A binder to this site on a sulfurtransferase from a Magnetococcales bacterium faced a mixed chemical problem. The edge of a β-strand offered backbone groups for hydrogen bonding, while the surrounding loops and helices set aliphatic side chains among amides and carboxylates. The binder was a nanobody of 122 residues. All structures and binding effects described here were computed, and none was measured.

Target sequence: MNAVTAQELKSLINQSGVVLLDVREDEEVQKRPFEGVNLIHIPMQQVPANLKLLEDYKQIVVACVVGGRSAHVCEFLNTQGFDNVSNLIGGITAWEEQ

Starting nanobody: QVQLVESGGGSVQAGGSLRLSCAASGSISGINIIGWYRQAPGKQRELVAAIRSSGRPSYADFVKGRFTISRDNAKNTVYLQMNSLKPEDTAVYYCKAVKRLGGSTGISSHYWGQGTQVTVSS

This is the structural model for those sequences.
């Protein structure tokens, strides 16, 4: 199980130790923010150099526009020893449809 | 890590004034911008004003001349002074903070307050 739906995220995001990791580029985040959702933003290409920022969470949900880039980030994080990462199915696009 | 608490909302007559406050607490080192957004019923959330850690403010065109954003660093609080209020200013007002993480551009945490209602009667 390495994926969550937008509905599941809605239930999870307020729980202690759960974080949304937004891996989109700056311009994308500015144009379409996750409104009202606390998050950490690390563009995909910068994730490998910033793993320390991710070490203390119970669960990390990774998001991009539709789920492609975030799936690659989840796979990378798994290779780095993170077993607590999930892809947001459908990205911000699915989130906005709620 | 960062908690934002808005206050100062309420009901006023058109032409009146309100001052909103956004108090930041927690791990606030590295916050580089705090802004006010508003959302009226049925509308998208929109930026009203923001202030950088340098003290430099910016404003949306629709509020130019009527609202002033300021900060009190000792209290970790940002204020939005709203003068000459109009019924179309009726909305929930939200505080948002962006915290810079590390030295790389574009790496940040985003935090939102719960919102405070502003209602302007004609």
């Amino acid at each position: 199980m390495n994926a969550v739906t937008a509905q599941e995220l809605k239930s999870l995001i307020n729980q202690s130790g759960v974080v949304l990791l937004d891996v989109r580029e700056d311009e994308e985040v500015q144009k379409r923010p996750f409104e009202g959702v606390n998050l950490i933003h690390i563009p995909m290409q910068q994730v490998p150099a910033n793993l320390k920022l991710l070490e203390d969470y119970k669960q990390i949900v990774v998001a991009c526009v539709v789920g492609g880039r975030s799936a690659h980030v989840c796979e990378f994080l798994n290779t780095q020893g993170f077993d607590n990462v999930s892809n947001l199915i459908g990205g911000i696009t699915a989130w906005e449809e709620q | 890590q960062v908690q934002l608490v808005e206050s100062g909302g309420g009901s006023v007559q058109a032409g009146g004034s309100l001052r909103l406050s956004c108090a930041a607490s927690g791990s606030i080192s590295g916050i580089n911008i705090i802004g006010w957004y508003r959302q009226a019923p049925g509308k998208q959330r929109e930026l009203v004003a923001a202030i950088r850690s340098s003290g430099r403010p910016s404003y949306a065109d629709f509020v130019k001349g009527r609202f002033t954003i300021s900060r009190d660093n000792a209290k970790n609080t940002v204020y939005l002074q709203m003068n000459s209020l109009k019924p179309e200013d009726t909305a929930v007002y939200y505080c948002k903070a962006v915290k810079r993480l590390g030295g790389s551009t574009g790496i940040s945490s985003h935090y939102w307050g719960q919102g405070t209602q502003v209602t302007v009667s004609s």

Numbering ran sequentially along each chain, without an antibody numbering scheme. In the starting model, the nanobody's CDR3 lay along the target strand from Leu39 to Ile42, with Ser108 and His110 of the binder pairing backbone to backbone with His41 and Leu39, respectively. The framework residues Arg45 and Trp112 rested against the target loop around Glu35. Each round was built on and compared with the best design so far, called the reference, and replacements lay in CDR3 unless otherwise stated.

Round 1 introduced L101V+I107Y. Leu101 had packed against the target's Ile40 and Leu53, and Ile107 against its Ile42, Gln46 and Asn50. The pair was predicted to be strongly deleterious. No reliable binding pose emerged, so the cause could only be inferred: valine may have been too short to reach its partners, tyrosine too bulky for its site, or both.

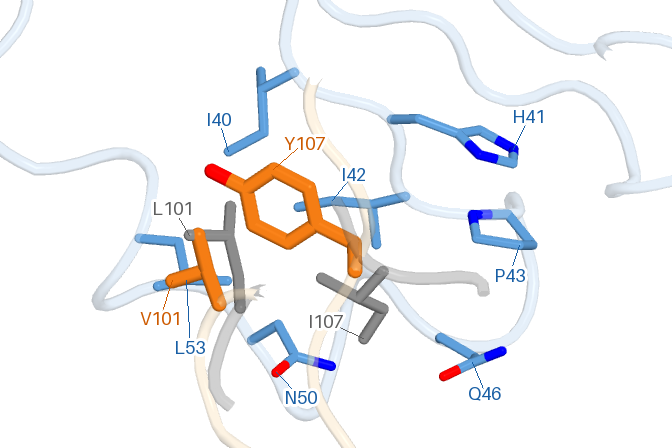
L101V+I107Y overlaid on the earlier pose near Ile40, Ile42 and Leu53, with old side chains gray, new ones orange and target residues blue. In every panel, a dashed line is a polar contact in that particular model; the description keeps to bonds found in a majority of the models.

In round 2, G106S+I107S altered the same isoleucine and the adjacent glycine, whose backbone had hydrogen-bonded to the target's His41. Computed binding went down sharply, again without a credible pose. Serine at 107 would have removed most of the nonpolar surface facing the target's Ile42, although the two replacements could not be separated here.

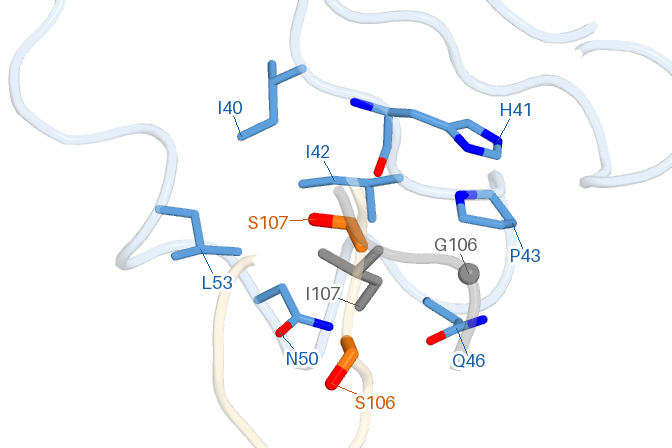
G106S+I107S overlaid on the earlier pose near the target's His41, Ile42 and Gln46.

Round 3 combined I107V+S108T, at the residue facing the target's Ile42 and the one paired with its His41. This was expected to help, and the variant became the reference. Val107 retained the isoleucine's partners, Thr108 kept the backbone pairing, and the binder's Trp112 gained a hydrogen bond to the backbone of the target's Phe34. Valine and threonine are β-branched and favor extended chains, which may have suited strand pairing, but neither could be credited alone.

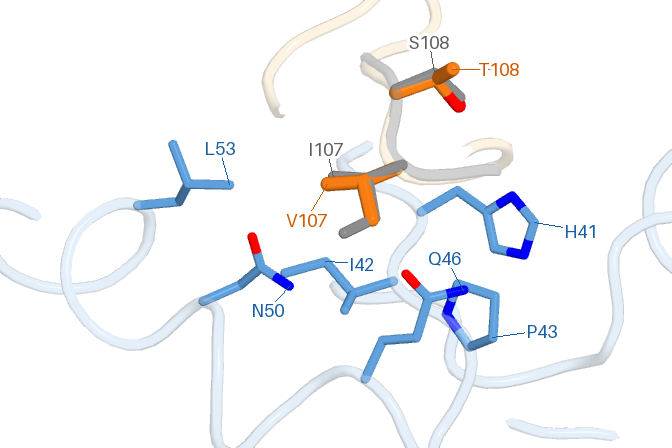
I107V+S108T beside the target's His41, Ile42, Gln46 and Asn50.

T105H+H110M followed in round 4. The backbone of Thr105 had bonded to the target's Gln46, while His110 both paired with and packed against its Leu39. The change was predicted to be highly deleterious, and the complex could not be modelled with confidence. Backbone bonds can in principle survive a replacement, so side-chain fit or loop shape may have been responsible.

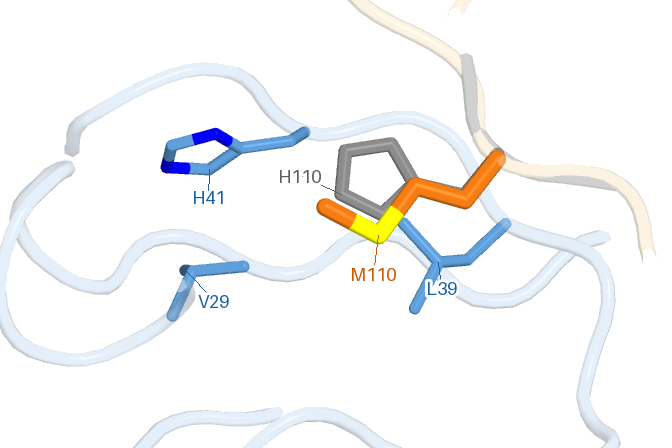
H110M overlaid on the earlier pose near the target's Val29, Leu39 and His41.

Round 5 tested S54D+P57T+S58K+G102S, the first three in CDR2. None of the original residues had made steady contact with the target. Computed binding went up, and all four replacements were carried forward. The CDR2 residues still made no steady contact, Ser102 grazed the target's Asn50, and the binder's Arg45 gained a backbone hydrogen bond to the target's Glu35. These small differences did not clearly explain the gain or identify its source.

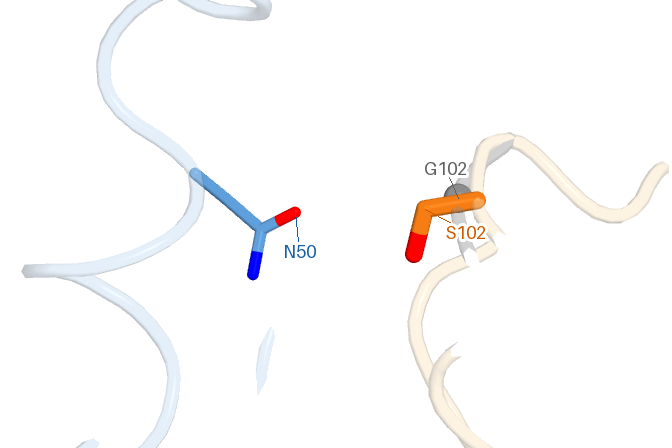
G102S beside the target's Asn50.

Round 6 made the single replacement G106L, at the glycine bonded to the target's His41. It was predicted to be neutral, and the reference stood. Leucine packed against the target's Pro43, but the His41 bond disappeared, as did that between the binder's Thr105 and the target's Gln46. The position evidently had room for a side chain, whose packing may have just offset the lost bonds.

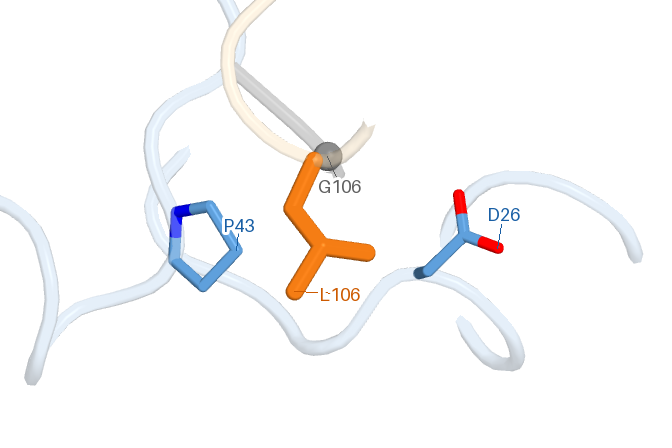
G106L near the target's Asp26 and Pro43.

In round 7, G106Y+V107K replaced that glycine together with the valine lying against the target's Ile42, Gln46 and Asn50. The combination was expected to hurt severely. No dependable pose was found. Placing a charged lysine against the target's Ile42 would plausibly have been costly, though tyrosine may have contributed.

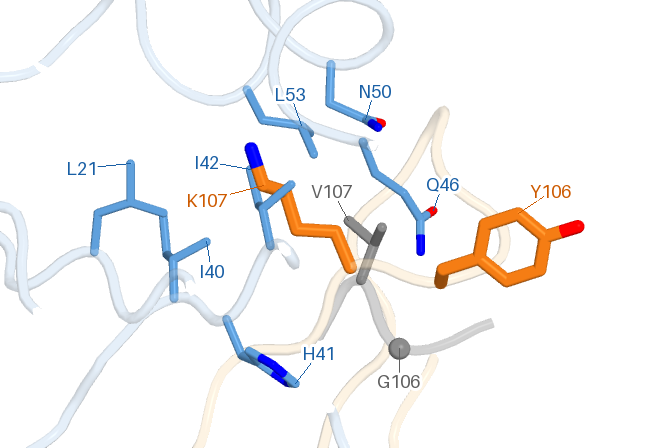
G106Y+V107K overlaid on the earlier pose near the target's Ile40, His41, Ile42 and Leu53.

Round 8 examined T108I alone, where threonine had paired with the backbone of the target's His41. Computed binding went down steeply. The pairing survived, but the binder's Arg45 and Trp112 lost their hydrogen bonds to the target's Glu35 and Phe34. Because isoleucine is also β-branched, strand preference was apparently insufficient; threonine's smaller size or its hydroxyl probably mattered beside the polar histidine.

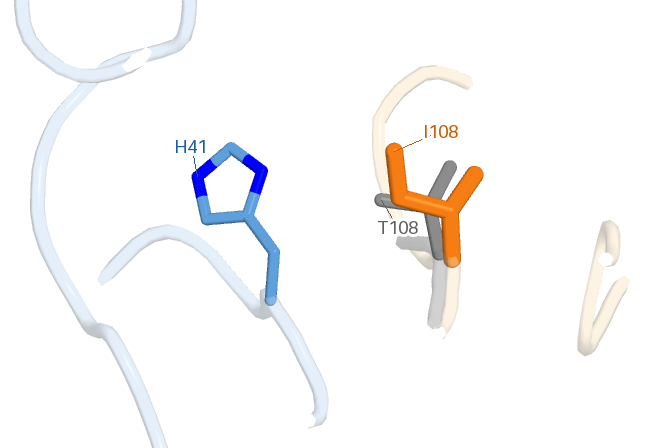
T108I beside the target's His41.

Round 9 brought S102A+V107F+S109V+Y111F. On the target, Ser102 had brushed Asn50, Val107 had occupied the site by Ile42, Ser109 had lightly touched Leu39 and Ile40, and Tyr111 had packed against Asn38. The set was predicted to be strongly deleterious. Phe107 additionally reached Pro43 and Val109 packed against Ile40, but Ala102 made no steady contact and Phe111 scarcely met Asn38. The binder's Arg45 lost the target's Glu35 entirely, and Thr105 lost its bond to Gln46. Added bulk in the middle of the interface may have loosened its ends.

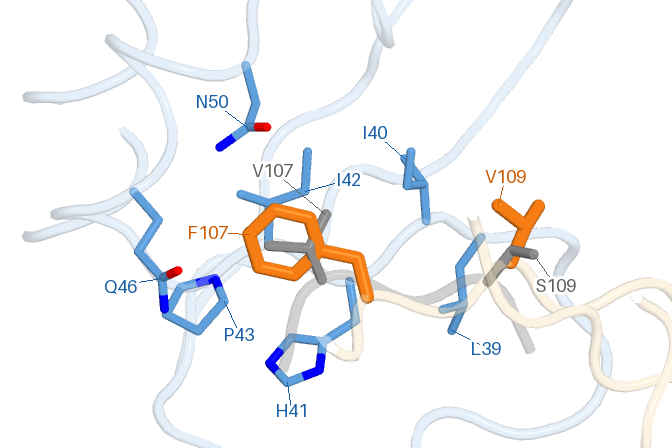
V107F+S109V along the target's Leu39 to Pro43, with Gln46 and Asn50.

T105Q+G106Y+T108Q+S109I made up round 10. Thr105 had bonded to the target's Gln46, Gly106 and Thr108 to its His41, and Ser109 had skimmed its Leu39 and Ile40. These replacements were expected to hurt, and were not kept. Gln105 made no steady contact, Tyr106 lay against the target's Pro43 and Gln46, and Gln108 maintained the pairing. Ile109 and Val107 both reached the target's Ile40, with Val107 also meeting Leu53. However, the binder's Leu101 left Ile40 and its Arg45 left Glu35, suggesting that the new packing displaced existing contacts.

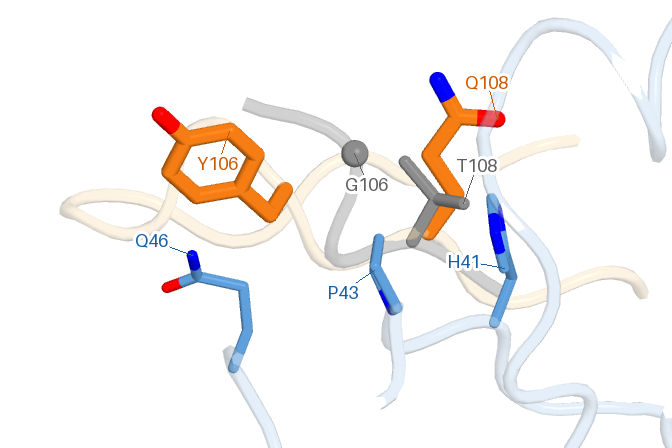
G106Y+T108Q near the target's His41, Pro43 and Gln46.

Round 11 applied S104Y+G106S+T108V+S109V. Ser104 had hydrogen-bonded to the target's Gln46 in the reference, and the other three residues lay along its Leu39 to His41 as before. A large fall in computed binding followed. Tyr104 had no steady partner, Ser106 only skirted the target's Asp26, His41, Pro43 and Gln46, and Val108 kept the pairing. Val109 packed against the target's Ile40, and the contacts of the binder's Val107, Leu101 and Arg45 rearranged as in round 10. Losing the small hydroxyl-bearing residues at 104 and 108 was one plausible cause among several.

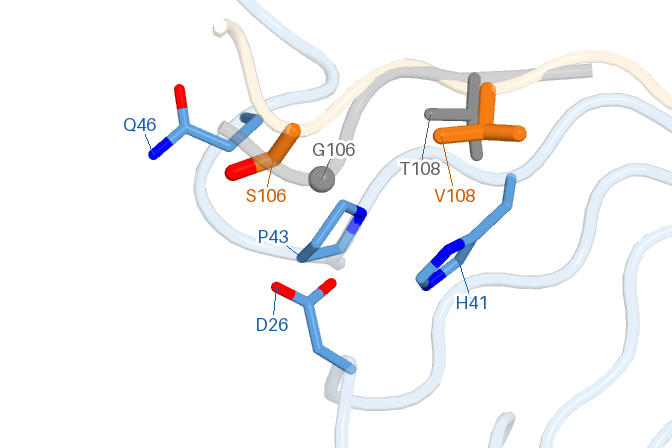
G106S+T108V near the target's Asp26, His41, Pro43 and Gln46.

In round 12, G106S was made by itself, at the glycine whose backbone bonded to the target's His41. It was predicted to be beneficial and entered the reference. Ser106 preserved that bond, packed against the target's Pro43 and added a hydrogen bond to its Asp26, although the binder's Thr105 lost its bond to Gln46. Unlike leucine, serine could donate a side-chain hydrogen bond to the carboxylate, which probably explained its advantage. The predicted losses in rounds 2 and 11 thus seemed to stem from the accompanying replacements.

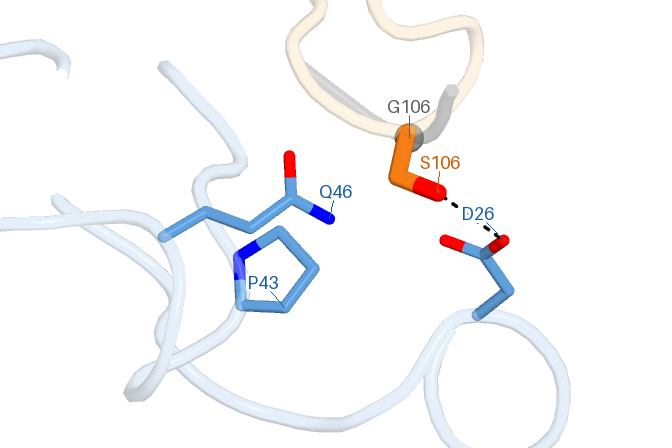
G106S beside the target's Asp26, Pro43 and Gln46.

Round 13 tried T105P, at a threonine that by then had no steady target contact. Computed binding was essentially unchanged, and threonine was retained. Proline likewise found no partner, so the loop apparently tolerated its constrained backbone without profiting from it.

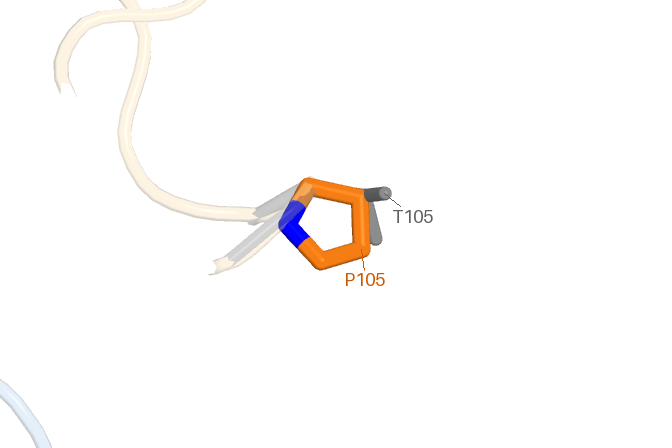
T105P, with no target residue close enough to be drawn.

Round 14 addressed the serine lightly touching the target's Leu39 and Ile40, through S109Y. The replacement was predicted to be deleterious. Tyr109 packed against Ile40 and the binder's Val107 reached the target's Leu53, but Leu101 lost Ile40, while Ser104 and Ser106 lost their hydrogen bonds to the target's Gln46 and Asp26. The ring seemed to have gained its contact by disturbing the rest of the loop.

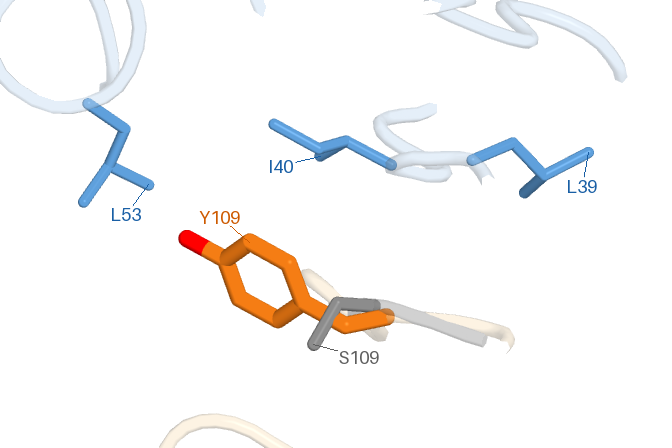
S109Y near the target's Leu39, Ile40 and Leu53.

Round 15 combined V107Y+T108I+S109F+Y111T, at residues that had faced the target's Ile42, His41, Ile40 and Asn38, respectively. Together they were expected to hurt badly, and no trustworthy pose was obtained. T108I had already been unfavorable alone, and aromatic rings on either side of it may have crowded the strand further.

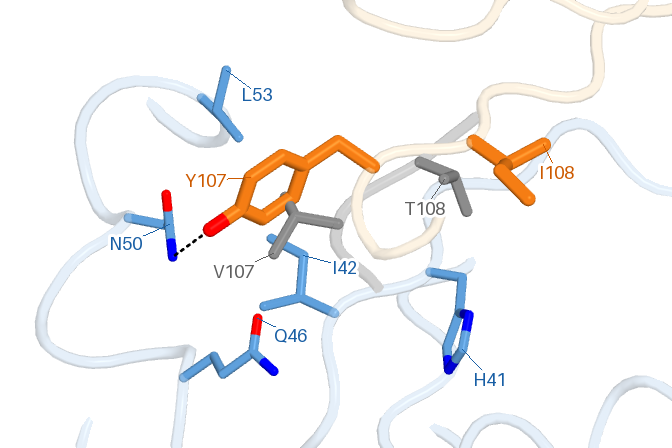
V107Y+T108I near the target's His41, Ile42, Gln46, Asn50 and Leu53.

In round 16, L101G+T108S removed the leucine packed against the target's Ile40 and Leu53 and restored serine opposite its His41. Computed binding went far down. Ser108 still paired with His41, but Gly101 made no steady contact and the pose shifted. The binder's Val107 lost the target's Gln46 and Asn50, and Tyr111 lost Asn38. Since serine at 108 had supported the starting pose, the missing hydrophobic anchor at 101 was the likelier cause.

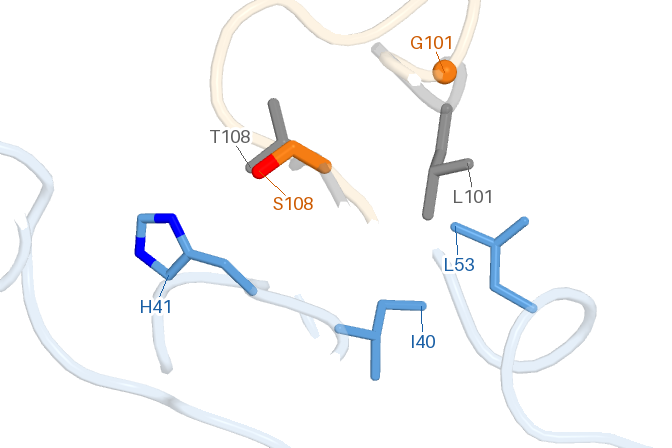
L101G+T108S near the target's Ile40, His41 and Leu53.

Round 17 introduced S102W, where serine had only grazed the target's Asn50. This was predicted to be strongly deleterious. Tryptophan found no steady partner, the binder's Leu101 lost the target's Ile40, and Ser104 and Val107 both lost its Gln46. Even at this peripheral position, a large ring appeared to distort the neighboring loop.

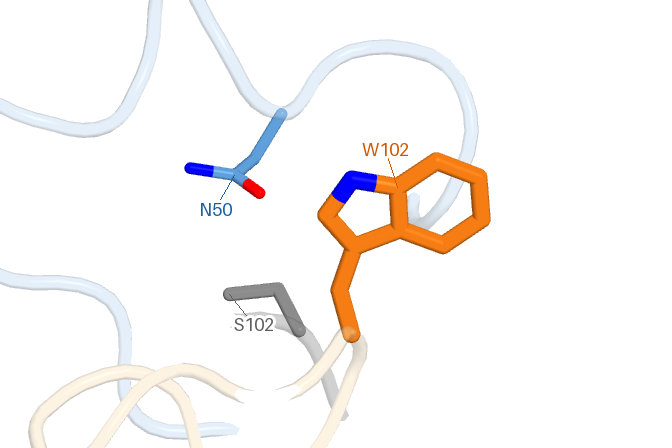
S102W near the target's Asn50.

The best design overall was that of round 12, which carried S54D+P57T+S58K+G102S+G106S+I107V+S108T. Its interface was modelled with confidence, and its predicted binding was far better than that of the starting nanobody.

Final nanobody: QVQLVESGGGSVQAGGSLRLSCAASGSISGINIIGWYRQAPGKQRELVAAIRSDGRTKYADFVKGRFTISRDNAKNTVYLQMNSLKPEDTAVYYCKAVKRLSGSTSVTSHYWGQGTQVTVSS

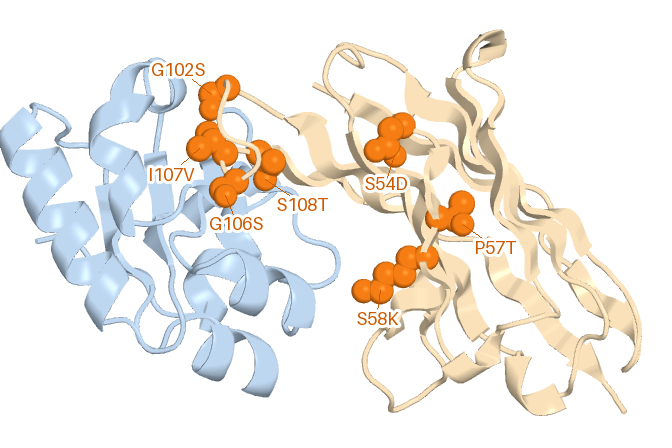
The final complex, with the target pale blue, the binder pale orange and side chains that differ from the start as orange spheres.

Taken together, the predictions favored a CDR3 that paired with the target's strand through Thr108 and His110, with a small hydroxyl-bearing side chain at 108. They favored aliphatic residues of moderate size at the hydrophobic contacts: Leu101 against the target's Ile40 and Leu53, and Val107 against its Ile42, Gln46 and Asn50. Serines at 104 and 106 supplied hydrogen bonds to the target's Gln46 and Asp26, with direct evidence of a predicted benefit at 106. The binder's Tyr111, Trp112 and Arg45 covered the target loop from Phe34 to Asn38, although none was varied alone.

The predictions disfavored isoleucine at 108 and large aromatic residues at 102 and 109. Shortening Leu101, or placing an aromatic, charged or small polar residue at 107, also accompanied large computed losses, though only in combination with other replacements. In these models, the target was best served by compact side chains that added an interaction while preserving the strand pairing and the packing around it.